Our target is an HPt domain-containing protein from bacteria.

Target sequence: MITVDKLNTFGANTAEGLARCFGNEALYLKLVATIPGEGNFDKLKDSIAAKDKKNAFEAAHALKGVLGNLSLTPIYTPVAEITELLRSETDMDYKSLLGTILEKKDELSRLCAD

Starting antibody Fv: VH: EVQLVQSGAEVKKPGASVKVSCKASGYTFTNHYLYWVRQAPGQGLEWIGEIFYKDGKANFNEKFKSRATLTVDTSTSTAYLELSSLRSEDTAVYYCARENEEDYWGQGTLVTVSS VL: DIQMTQSPSSLSASVGDRVTITCKASQNVILFVAWFQQKPGKAPKGLIYSAGFLFSGVPSRFSGSGSGTDFTLTISSLQPEDFATYYCQQYFDFKYTFGQGTKVEIK

Predicted complex (target, then binder):
């Protein structure tokens, strides 16, 4: 079961995340536990593989919103970066940044698994 | 008892600036957002922006981003909204509020902008 | 910006009636919706946060439901003190928006 202490060790700003959930710890932890299963991670991966920058942007932007509200900083930061690069349709190799995003999501997944 | 106490009413001319304070009392430092909302006469609520006490980071409604500044002074538990380049459309009651399941709002500060 | 559209814009009801107010978000906001009550000349008062959780001290006749784009505030048995304007608010993406308000008048 995920805890505030484990999230702090992961690098989340739990003070900010709890504040956005009106101080309701049970709600915050419940929402965080849904993040590893968020379908937009797969959509982002698939869209980047297909070189579909518009669909990749939509997935990244949706992830940025939910990750920001939960202050999951280690995942949020690279997602925010890739979102801005995709918004401008920057011509680059996105695989390294995507790899960072997925590694951090997998780390959170392991913390949520008890 | 937690209270948010705002500074008094202001009358300003177009082009001036106003700075509204919001002092928290009745508690020690806690981690939460303080946000600002305004309400023009006869109108609904409009979010201006928010600030997190811990790090002073602010988020703004794009409409206000170029003219609004949010700050906090943690030593006095006081937050500030500064709005520059005032127009008659900025005439409103300005509220601060704390984002918490224990709901707290300031009493409101009337800012009147008239030539 | 995410638009929040309330229905109806106003209503009249009798004490004891069940009142329902709806709010539709222009995009998915998950559960990040709050409901506020405001009486003339007073600051707003929080009723519901995160779609269905009561703020402290709010009477249990108030309830909220919904997720995604469609949200509902319900007053199960309207009381004379519930005459007010009600606002929904989304707080999903760091830039909060309010609905336009619903005025509830008691007959």
């Amino acid at each position: 079961m995920i805890t505030v202490d484990k999230l702090n060790t992961f690098g989340a700003n739990t003070a900010e995340g709890l504040a956005r959930c009106f101080g309701n710890e049970a709600l915050y932890l419940k929402l965080v536990a849904t993040i590893p299963g968020e379908g937009n991670f797969d959509k982002l991966k698939d869209s980047i593989a297909a070189k579909d920058k518009k669909n990749a942007f939509e997935a990244a932007h949706a992830l940025k919103g939910v990750l920001g509200n939960l202050s999951l900083t280690p995942i949020y930061t690279p997602v925010a970066e890739i979102t801005e690069l995709l918004r401008s349709e920057t011509d680059m190799d996105y695989k390294s940044l995507l790899g960072t995003i997925l590694e951090k999501k997998d780390e959170l997944s392991r913390l949520c698994a008890d | 008892e937690v209270q948010l106490v705002q500074s008094g009413a202001e009358v300003k001319k177009p082009g001036a600036s106003v700075k509204v304070s919001c002092k928290a009392s009745g508690y020690t430092f806690t981690n939460h957002y303080l946000y600002w909302v305004r309400q023009a006469p006869g109108q609904g609520l409009e979010w201006i922006g928010e600030i997190f006490y811990k790090d002073g980071k602010a988020n703004f409604n794009e409409k206000f981003k170029s003219r609004a500044t949010l700050t906090v002074d943690t030593s006095t538990s006081t937050a500030y909204l500064e709005l520059s380049s005032l127009r008659s459309e900025d005439t409103a009651v300005y509220y601060c509020a704390r984002e918490n399941e224990e709901d707290y709002w300031g009493q409101g500060t009337l800012v009147t902008v008239s030539s | 910006d995410i638009q929040m559209t309330q229905s109806p814009s106003s209503l009249s009801a009798s004490v004891g009636d069940r009142v329902t107010i709806t709010c539709k978000a222009s995009q998915n906001v998950i559960l990040f919706v709050a409901w506020f009550q405001q009486k003339p000349g007073k600051a707003p008062k929080g009723l519901i946060y995160s779609a269905g959780f009561l703020f402290s001290g709010v009477p249990s006749r108030f309830s909220g439901s919904g997720s995604g784009t469609d949200f509902t505030l319900t007053i199960s048995s309207l009381q004379p003190e519930d005459f007010a304007t009600y606002y929904c608010q989304q707080y999903f993406d760091f830039k909060y928006t309010f609905g336009q308000g619903t005025k509830v008048e008691i007959k």

Every structure and binding outcome we discuss comes from computation, not from measurement.

Our first step is L:Phe32→Met/L:Phe92→Tyr/L:Phe94→Leu. H: and L: mark the antibody's heavy and light chains, each numbered sequentially, and unprefixed residues are the target's. L:Phe32 rests on Leu31 and Asn69, L:Phe92 on Gly65 with a backbone hydrogen bond to Asn69, and L:Phe94 on Arg20 and Gly68. The prediction suggests much poorer binding than for the starting design, which remains our reference, the best so far. No reliable pose emerges, and we cannot single out a culprit.

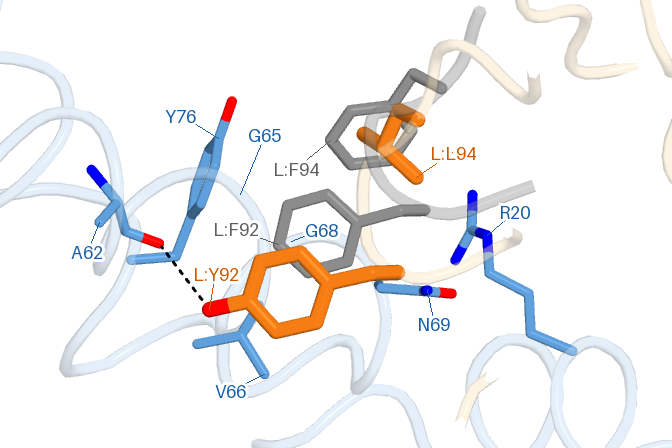
L:Phe92→Tyr/L:Phe94→Leu near Arg20, Gly65 and Asn69, with old side chains gray, new ones orange and target residues blue. These views use one predicted model apiece and draw its polar contacts as dashes; the discussion ignores those that don't recur across predictions.

Next comes H:Tyr33→Val/L:Tyr49→Leu/L:Phe94→Glu. H:Tyr33 lies against Glu16, Ala19 and Arg20, hydrogen-bonding to both charged residues. L:Tyr49, in the framework, touches Phe22 and hydrogen-bonds to Asn24, while L:Phe94 covers Arg20 and Gly68. Predicted affinity falls sharply relative to the reference. The complex is too uncertain to interpret, though removing so much aromatic surface is a plausible cause.

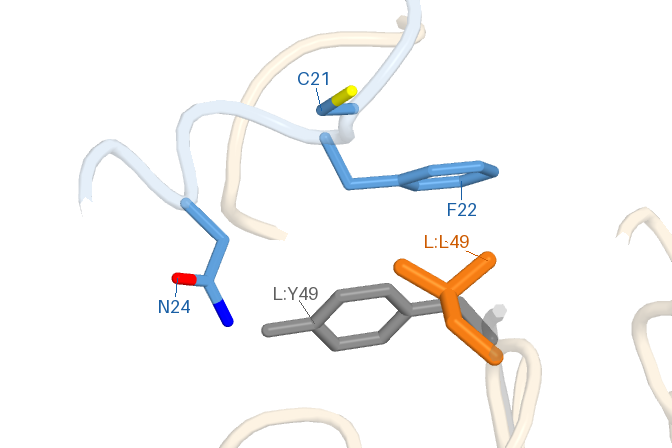
L:Tyr49→Leu near Phe22 and Asn24, with the variant laid onto the earlier design's pose.

Now take H:Glu101→Gln, in CDR-H3, where the glutamate holds Phe22 only from backbone to backbone. Modelled binding comes out stronger, and this becomes the reference. Glutamine keeps that hydrogen bond, adds another to the Phe22 backbone, and settles against Phe22 and Asn24. A neutral amide can donate hydrogen bonds where a carboxylate cannot, which probably suits this uncharged target loop.

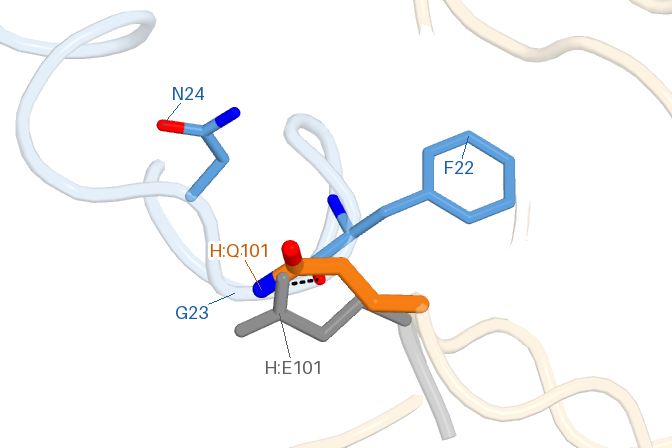
H:Glu101→Gln beside Phe22, Gly23 and Asn24.

We turn to H:Asn100→Asp/L:Phe92→His/L:Phe94→Ala. H:Asn100 just grazes Phe22, L:Phe92 now covers Gly65 and Val66, and L:Phe94 lies on Arg20 and Gly68. The combination is predicted to reduce affinity, so we drop it. Histidine keeps only Gly65, and alanine trades the ring's packing for a backbone hydrogen bond to Asn69. Hydrogen bonds from H:Tyr33 to Glu16 and L:Tyr96 to Arg20 also vanish, so smaller CDR-L3 side chains may unsettle the wider interface.

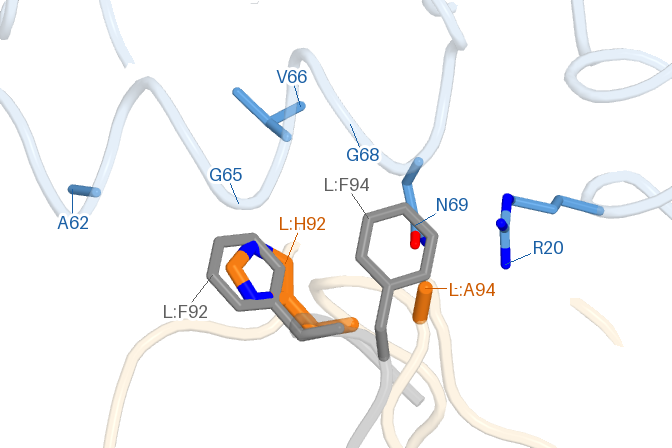
L:Phe92→His/L:Phe94→Ala near Arg20, Gly65, Val66 and Gly68.

L:Phe32→Thr replaces the CDR-L1 ring that lies on Leu31 and Asn69. Computed binding trails the reference by a wide margin. There is no dependable pose to inspect. Threonine apparently cannot make up for the lost contacts in this design, but that doesn't establish that only a ring will do.

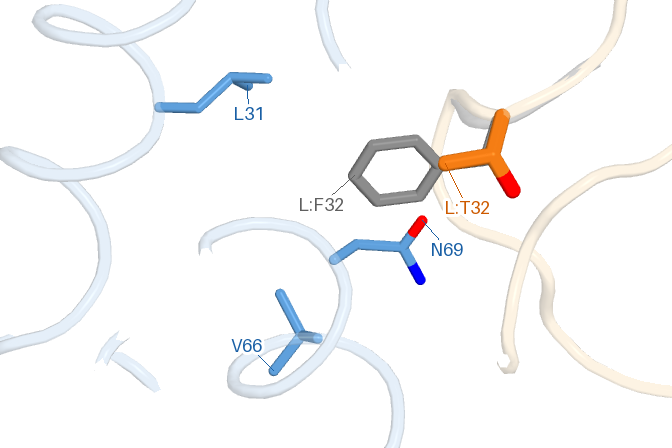
L:Phe32→Thr near Leu31, Val66 and Asn69.

In CDR-L2, L:Phe53→Thr replaces a ring resting on Leu27. Set against the reference, its predicted binding is indistinguishable, and we keep phenylalanine. Threonine only brushes Asn24 and Leu27, but L:Tyr49 now reaches Leu27 and may compensate. H:Gln101 loses its added hydrogen bond, so that bond alone seems not to be decisive.

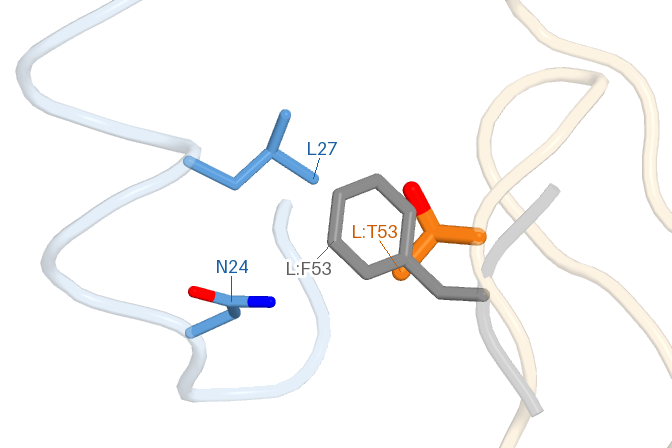
L:Phe53→Thr beside Asn24 and Leu27.

With L:Tyr49→Met, we change the tyrosine that touches Phe22 and hydrogen-bonds to Asn24. The calculation suggests far poorer binding than for the reference. Methionine contacts Phe22 and Leu27 but loses the bond to Asn24, and H:Phe52 slips off Ala15. Hydrophobic contact alone seems insufficient here, and the site probably favors a rigid ring with a polar tip.

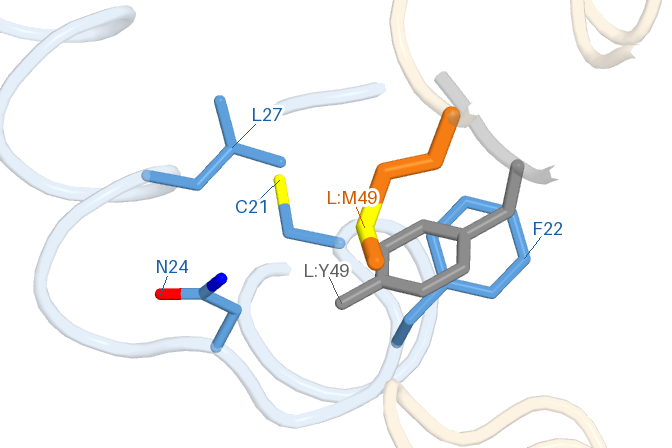
L:Tyr49→Met among Phe22, Asn24 and Leu27.

Consider H:His32→Phe/H:Asn59→Arg/L:Phe92→Glu. The heavy-chain residues only skim Ala19 and Arg20, respectively, while L:Phe92 covers Gly65 and Val66. Expected affinity drops far below the reference, with no trustworthy pose. A carboxylate on a nonpolar patch could be costly, as could a new positive charge near Arg20, but we cannot separate the mutations.

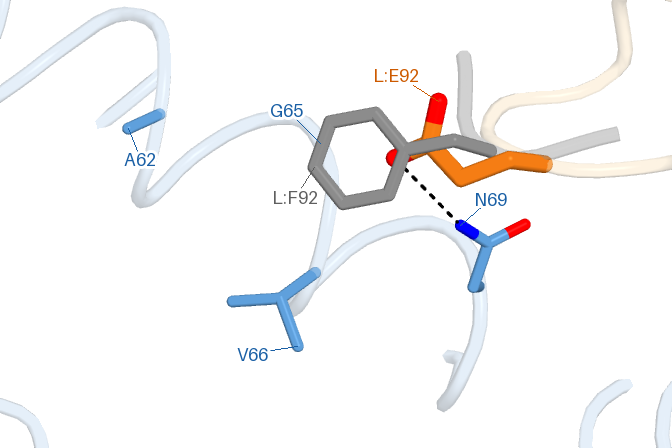
L:Phe92→Glu near Ala62, Gly65, Val66 and Asn69.

H:Tyr33→Ala trims the CDR-H1 residue that spans Glu16, Ala19 and Arg20 and hydrogen-bonds to Glu16. Binding comes out much weaker than the reference in the model. Alanine retains only a glancing contact with Ala19. A methyl group is probably too small to cover this face of the target helix.

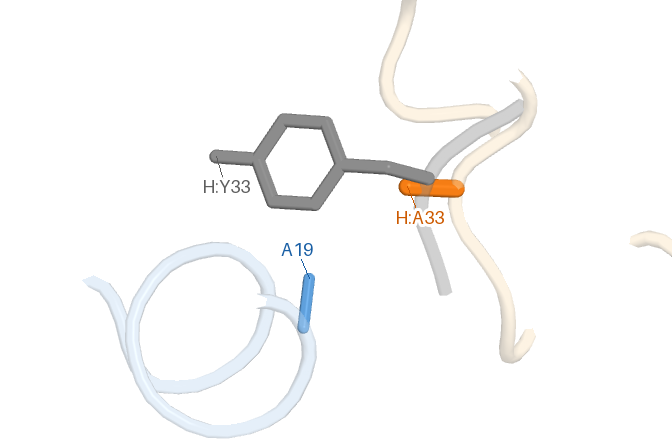
H:Tyr33→Ala beside Ala19, with the old binder laid onto the new pose.

The next step is H:Asn100→Asp/H:Gln101→Glu/L:Phe92→Tyr. H:Asn100 grazes Phe22, H:Gln101 engages Phe22 and Asn24, and L:Phe92 sits on Gly65 and Val66. This combination is computed to reduce affinity greatly, and the reference stands. Tyrosine keeps the packing and gains hydrogen bonds to Ala62 and Asn69, while glutamate retains only the backbone bond to Phe22. Undoing our earlier gain and adding acidic residues to CDR-H3 may outweigh those new bonds.

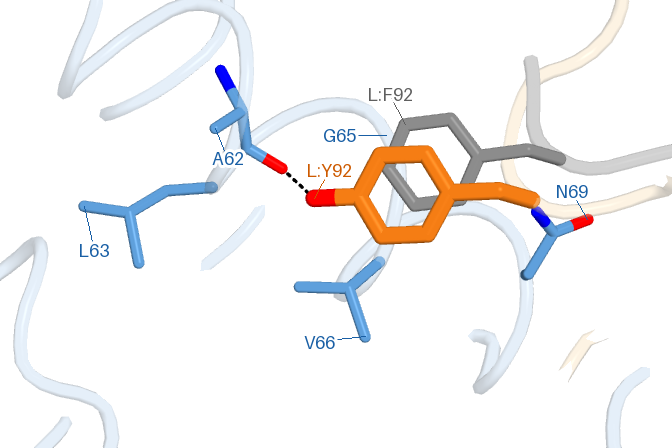
L:Phe92→Tyr near Ala62, Gly65, Val66 and Asn69.

L:Ile30→Tyr changes a CDR-L1 residue with no consistent target contact. Predicted binding far surpasses the reference, so we carry it forward alongside H:Gln101. Tyrosine hydrogen-bonds to Glu38 and Asn40 and lies against Glu38, Ala62 and Val66. The likely benefit is a larger interface, with the ring covering nonpolar surface and the hydroxyl reaching polar partners.

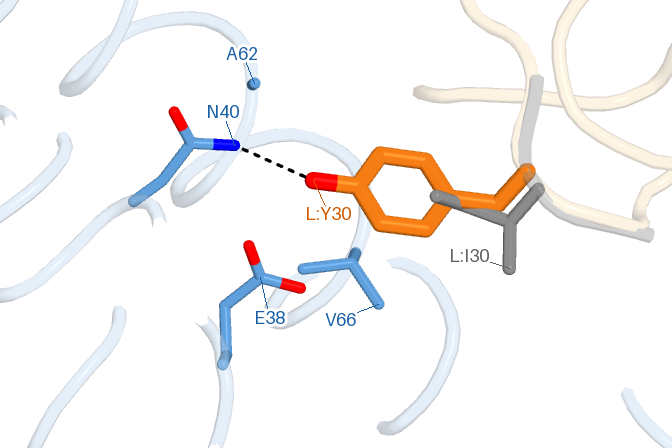
L:Ile30→Tyr among Glu38, Asn40, Ala62 and Val66.

Now we try L:Tyr49→Ser, where tyrosine currently touches Phe22 and Leu27 and hydrogen-bonds to Asn24. Against the new reference, modelled binding is far inferior, and the antibody cannot be placed reliably. Serine has a hydroxyl but little reach or bulk. Together with the methionine result, this suggests that the site needs both packing and a well-placed polar group.

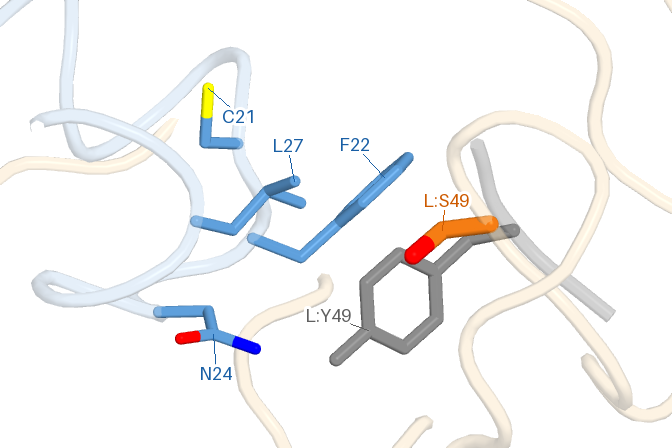
L:Tyr49→Ser near Phe22, Asn24 and Leu27.

H:Asn31→Asp alters a CDR-H1 residue in faint contact with Ala15 and Ala19. The prediction suggests essentially unchanged binding, so the reference stays. Aspartate rests on Ala15 without forming a salt bridge. This position is probably peripheral enough that the charge matters little.

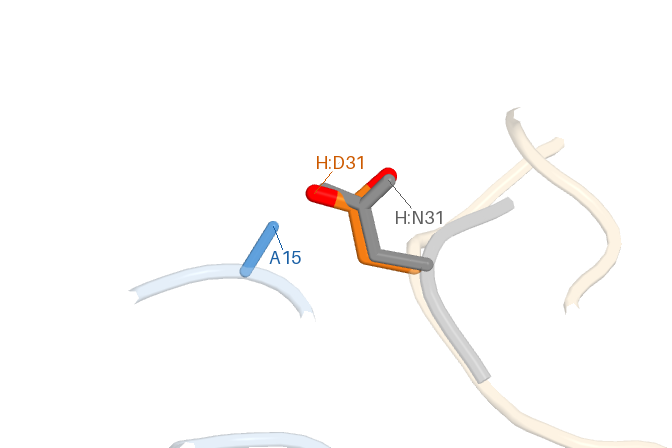
H:Asn31→Asp beside Ala15.

We move to H:Phe52→Met/H:Lys57→Asn/L:Asp93→Ser. In CDR-H2, H:Phe52 covers Ala15, Glu16 and Ala19, and H:Lys57 forms a salt bridge with Glu16. L:Asp93 touches Gly65 and bonds to Asn69 through its backbone. Computed affinity falls steeply relative to the reference. Methionine and serine make only marginal contacts, and asparagine makes no steady one. Losing both packing and charge pairing at Glu16 is a plausible reason, though no mutation is isolated.

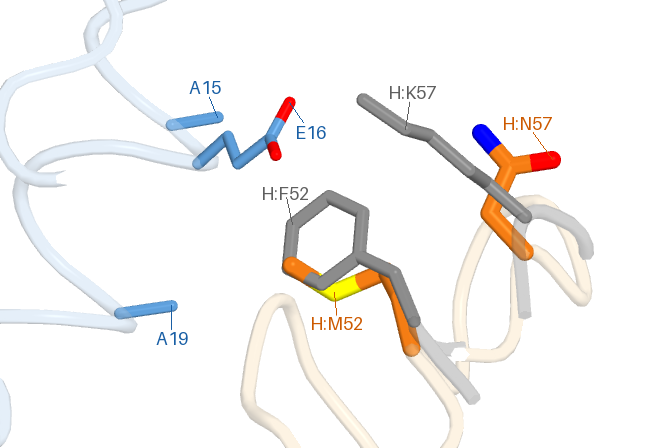
H:Phe52→Met/H:Lys57→Asn near Ala15, Glu16 and Ala19.

Then comes L:Phe32→Tyr/L:Tyr49→Ser/L:Phe94→Asn. L:Phe32 now lies on Val66 and Asn69, L:Tyr49 bridges Phe22, Asn24 and Leu27, and L:Phe94 covers Arg20 and Gly68. Predicted binding comes out far weaker than the reference, without a credible pose. L:Tyr49→Ser did this by itself, so we learn little about its companions.

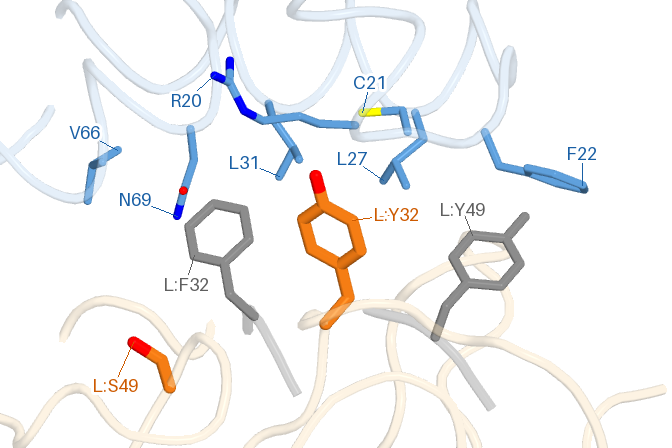
L:Phe32→Tyr/L:Tyr49→Ser near Phe22, Leu27, Val66 and Asn69.

Take H:Asn31→Asp/H:Tyr33→Ile/H:Glu99→Arg. H:Asn31 skims Ala15 and Ala19, H:Tyr33 lies along Glu16, Ala19 and Arg20 with hydrogen bonds to the charged pair, and H:Glu99 touches Phe22. The combination is predicted to enhance affinity, and all three mutations enter the reference. Aspartate hardly reaches Ala19. Isoleucine gives up the hydrogen bonds but still covers Ala19 and Arg20, while arginine lies against Arg20 and Phe22 and hydrogen-bonds to the Arg20 backbone.

Because H:Asn31→Asp was neutral alone, the gain probably involves the other two, whose shares we cannot separate. Isoleucine may supply bulk that alanine lacked, and arginine offers a long side chain able to donate to a backbone carbonyl.

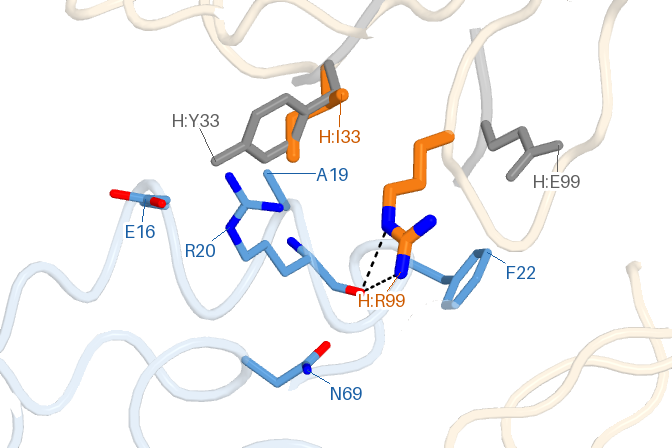
H:Tyr33→Ile/H:Glu99→Arg near Glu16, Ala19, Arg20 and Phe22.

L:Phe32→Asp replaces the ring lying on Val66 and Asn69. Modelled binding resembles that of the reference, so phenylalanine stays. Aspartate hydrogen-bonds to Asn69, L:Tyr30 regains Val66, and L:Asp93 forms a salt bridge with Lys64. These gains may offset the lost packing. Threonine fared much worse here, but in a design without L:Tyr30, so either the side chain or its surroundings could explain the difference.

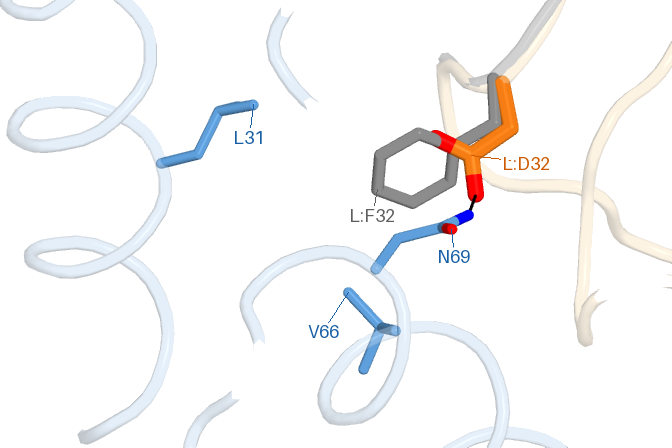
L:Phe32→Asp near Leu31, Val66 and Asn69.

Our best design therefore carries H:Asn31→Asp/H:Tyr33→Ile/H:Glu99→Arg/H:Glu101→Gln/L:Ile30→Tyr. It has a confidently modelled interface and is predicted to bind far better than the starting antibody.

Final sequence: VH: EVQLVQSGAEVKKPGASVKVSCKASGYTFTDHILYWVRQAPGQGLEWIGEIFYKDGKANFNEKFKSRATLTVDTSTSTAYLELSSLRSEDTAVYYCARRNQEDYWGQGTLVTVSS VL: DIQMTQSPSSLSASVGDRVTITCKASQNVYLFVAWFQQKPGKAPKGLIYSAGFLFSGVPSRFSGSGSGTDFTLTISSLQPEDFATYYCQQYFDFKYTFGQGTKVEIK

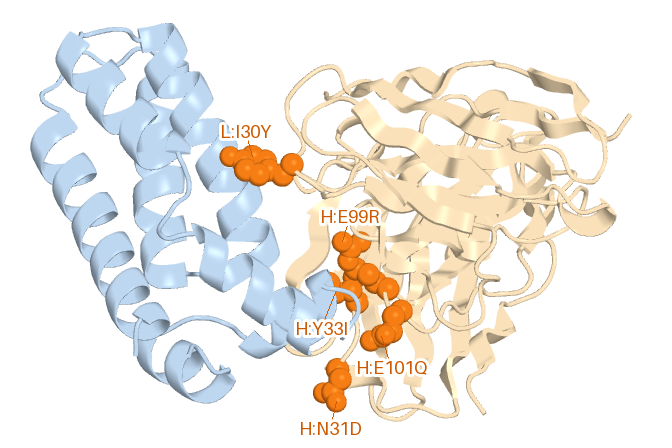
The final complex, with the target pale blue, the antibody pale orange and side chains that differ from the start as orange spheres.

So what does this target want? Around Phe22, the predictions favor aromatic company from L:Tyr49, L:Phe55 and L:Tyr91, with a neutral amide at H:101. L:Tyr49 has especially strong support, probably because it combines packing with a hydrogen bond to Asn24. The largest computed gain comes from tyrosine at L:30, reaching Glu38, Asn40 and Ala62.

Along the helix bearing Glu16 and Arg20, the predictions favor H:Phe52 and a substantial side chain at H:33, best as isoleucine paired with H:Arg99. The final model also pairs H:Lys57 with Glu16, and H:Glu50 and L:Tyr96 with Arg20. Phenylalanines at L:92 and L:94 cover Gly65 and Gly68 and look worth keeping, although they were only ever changed in combinations.

There is some freedom at H:31 and L:53, and L:32 tolerates aspartate in the final design. The predictions argue against replacing L:Tyr49, shrinking H:33 to alanine, putting threonine at L:32 in the earlier design, or restoring negative charge at H:101.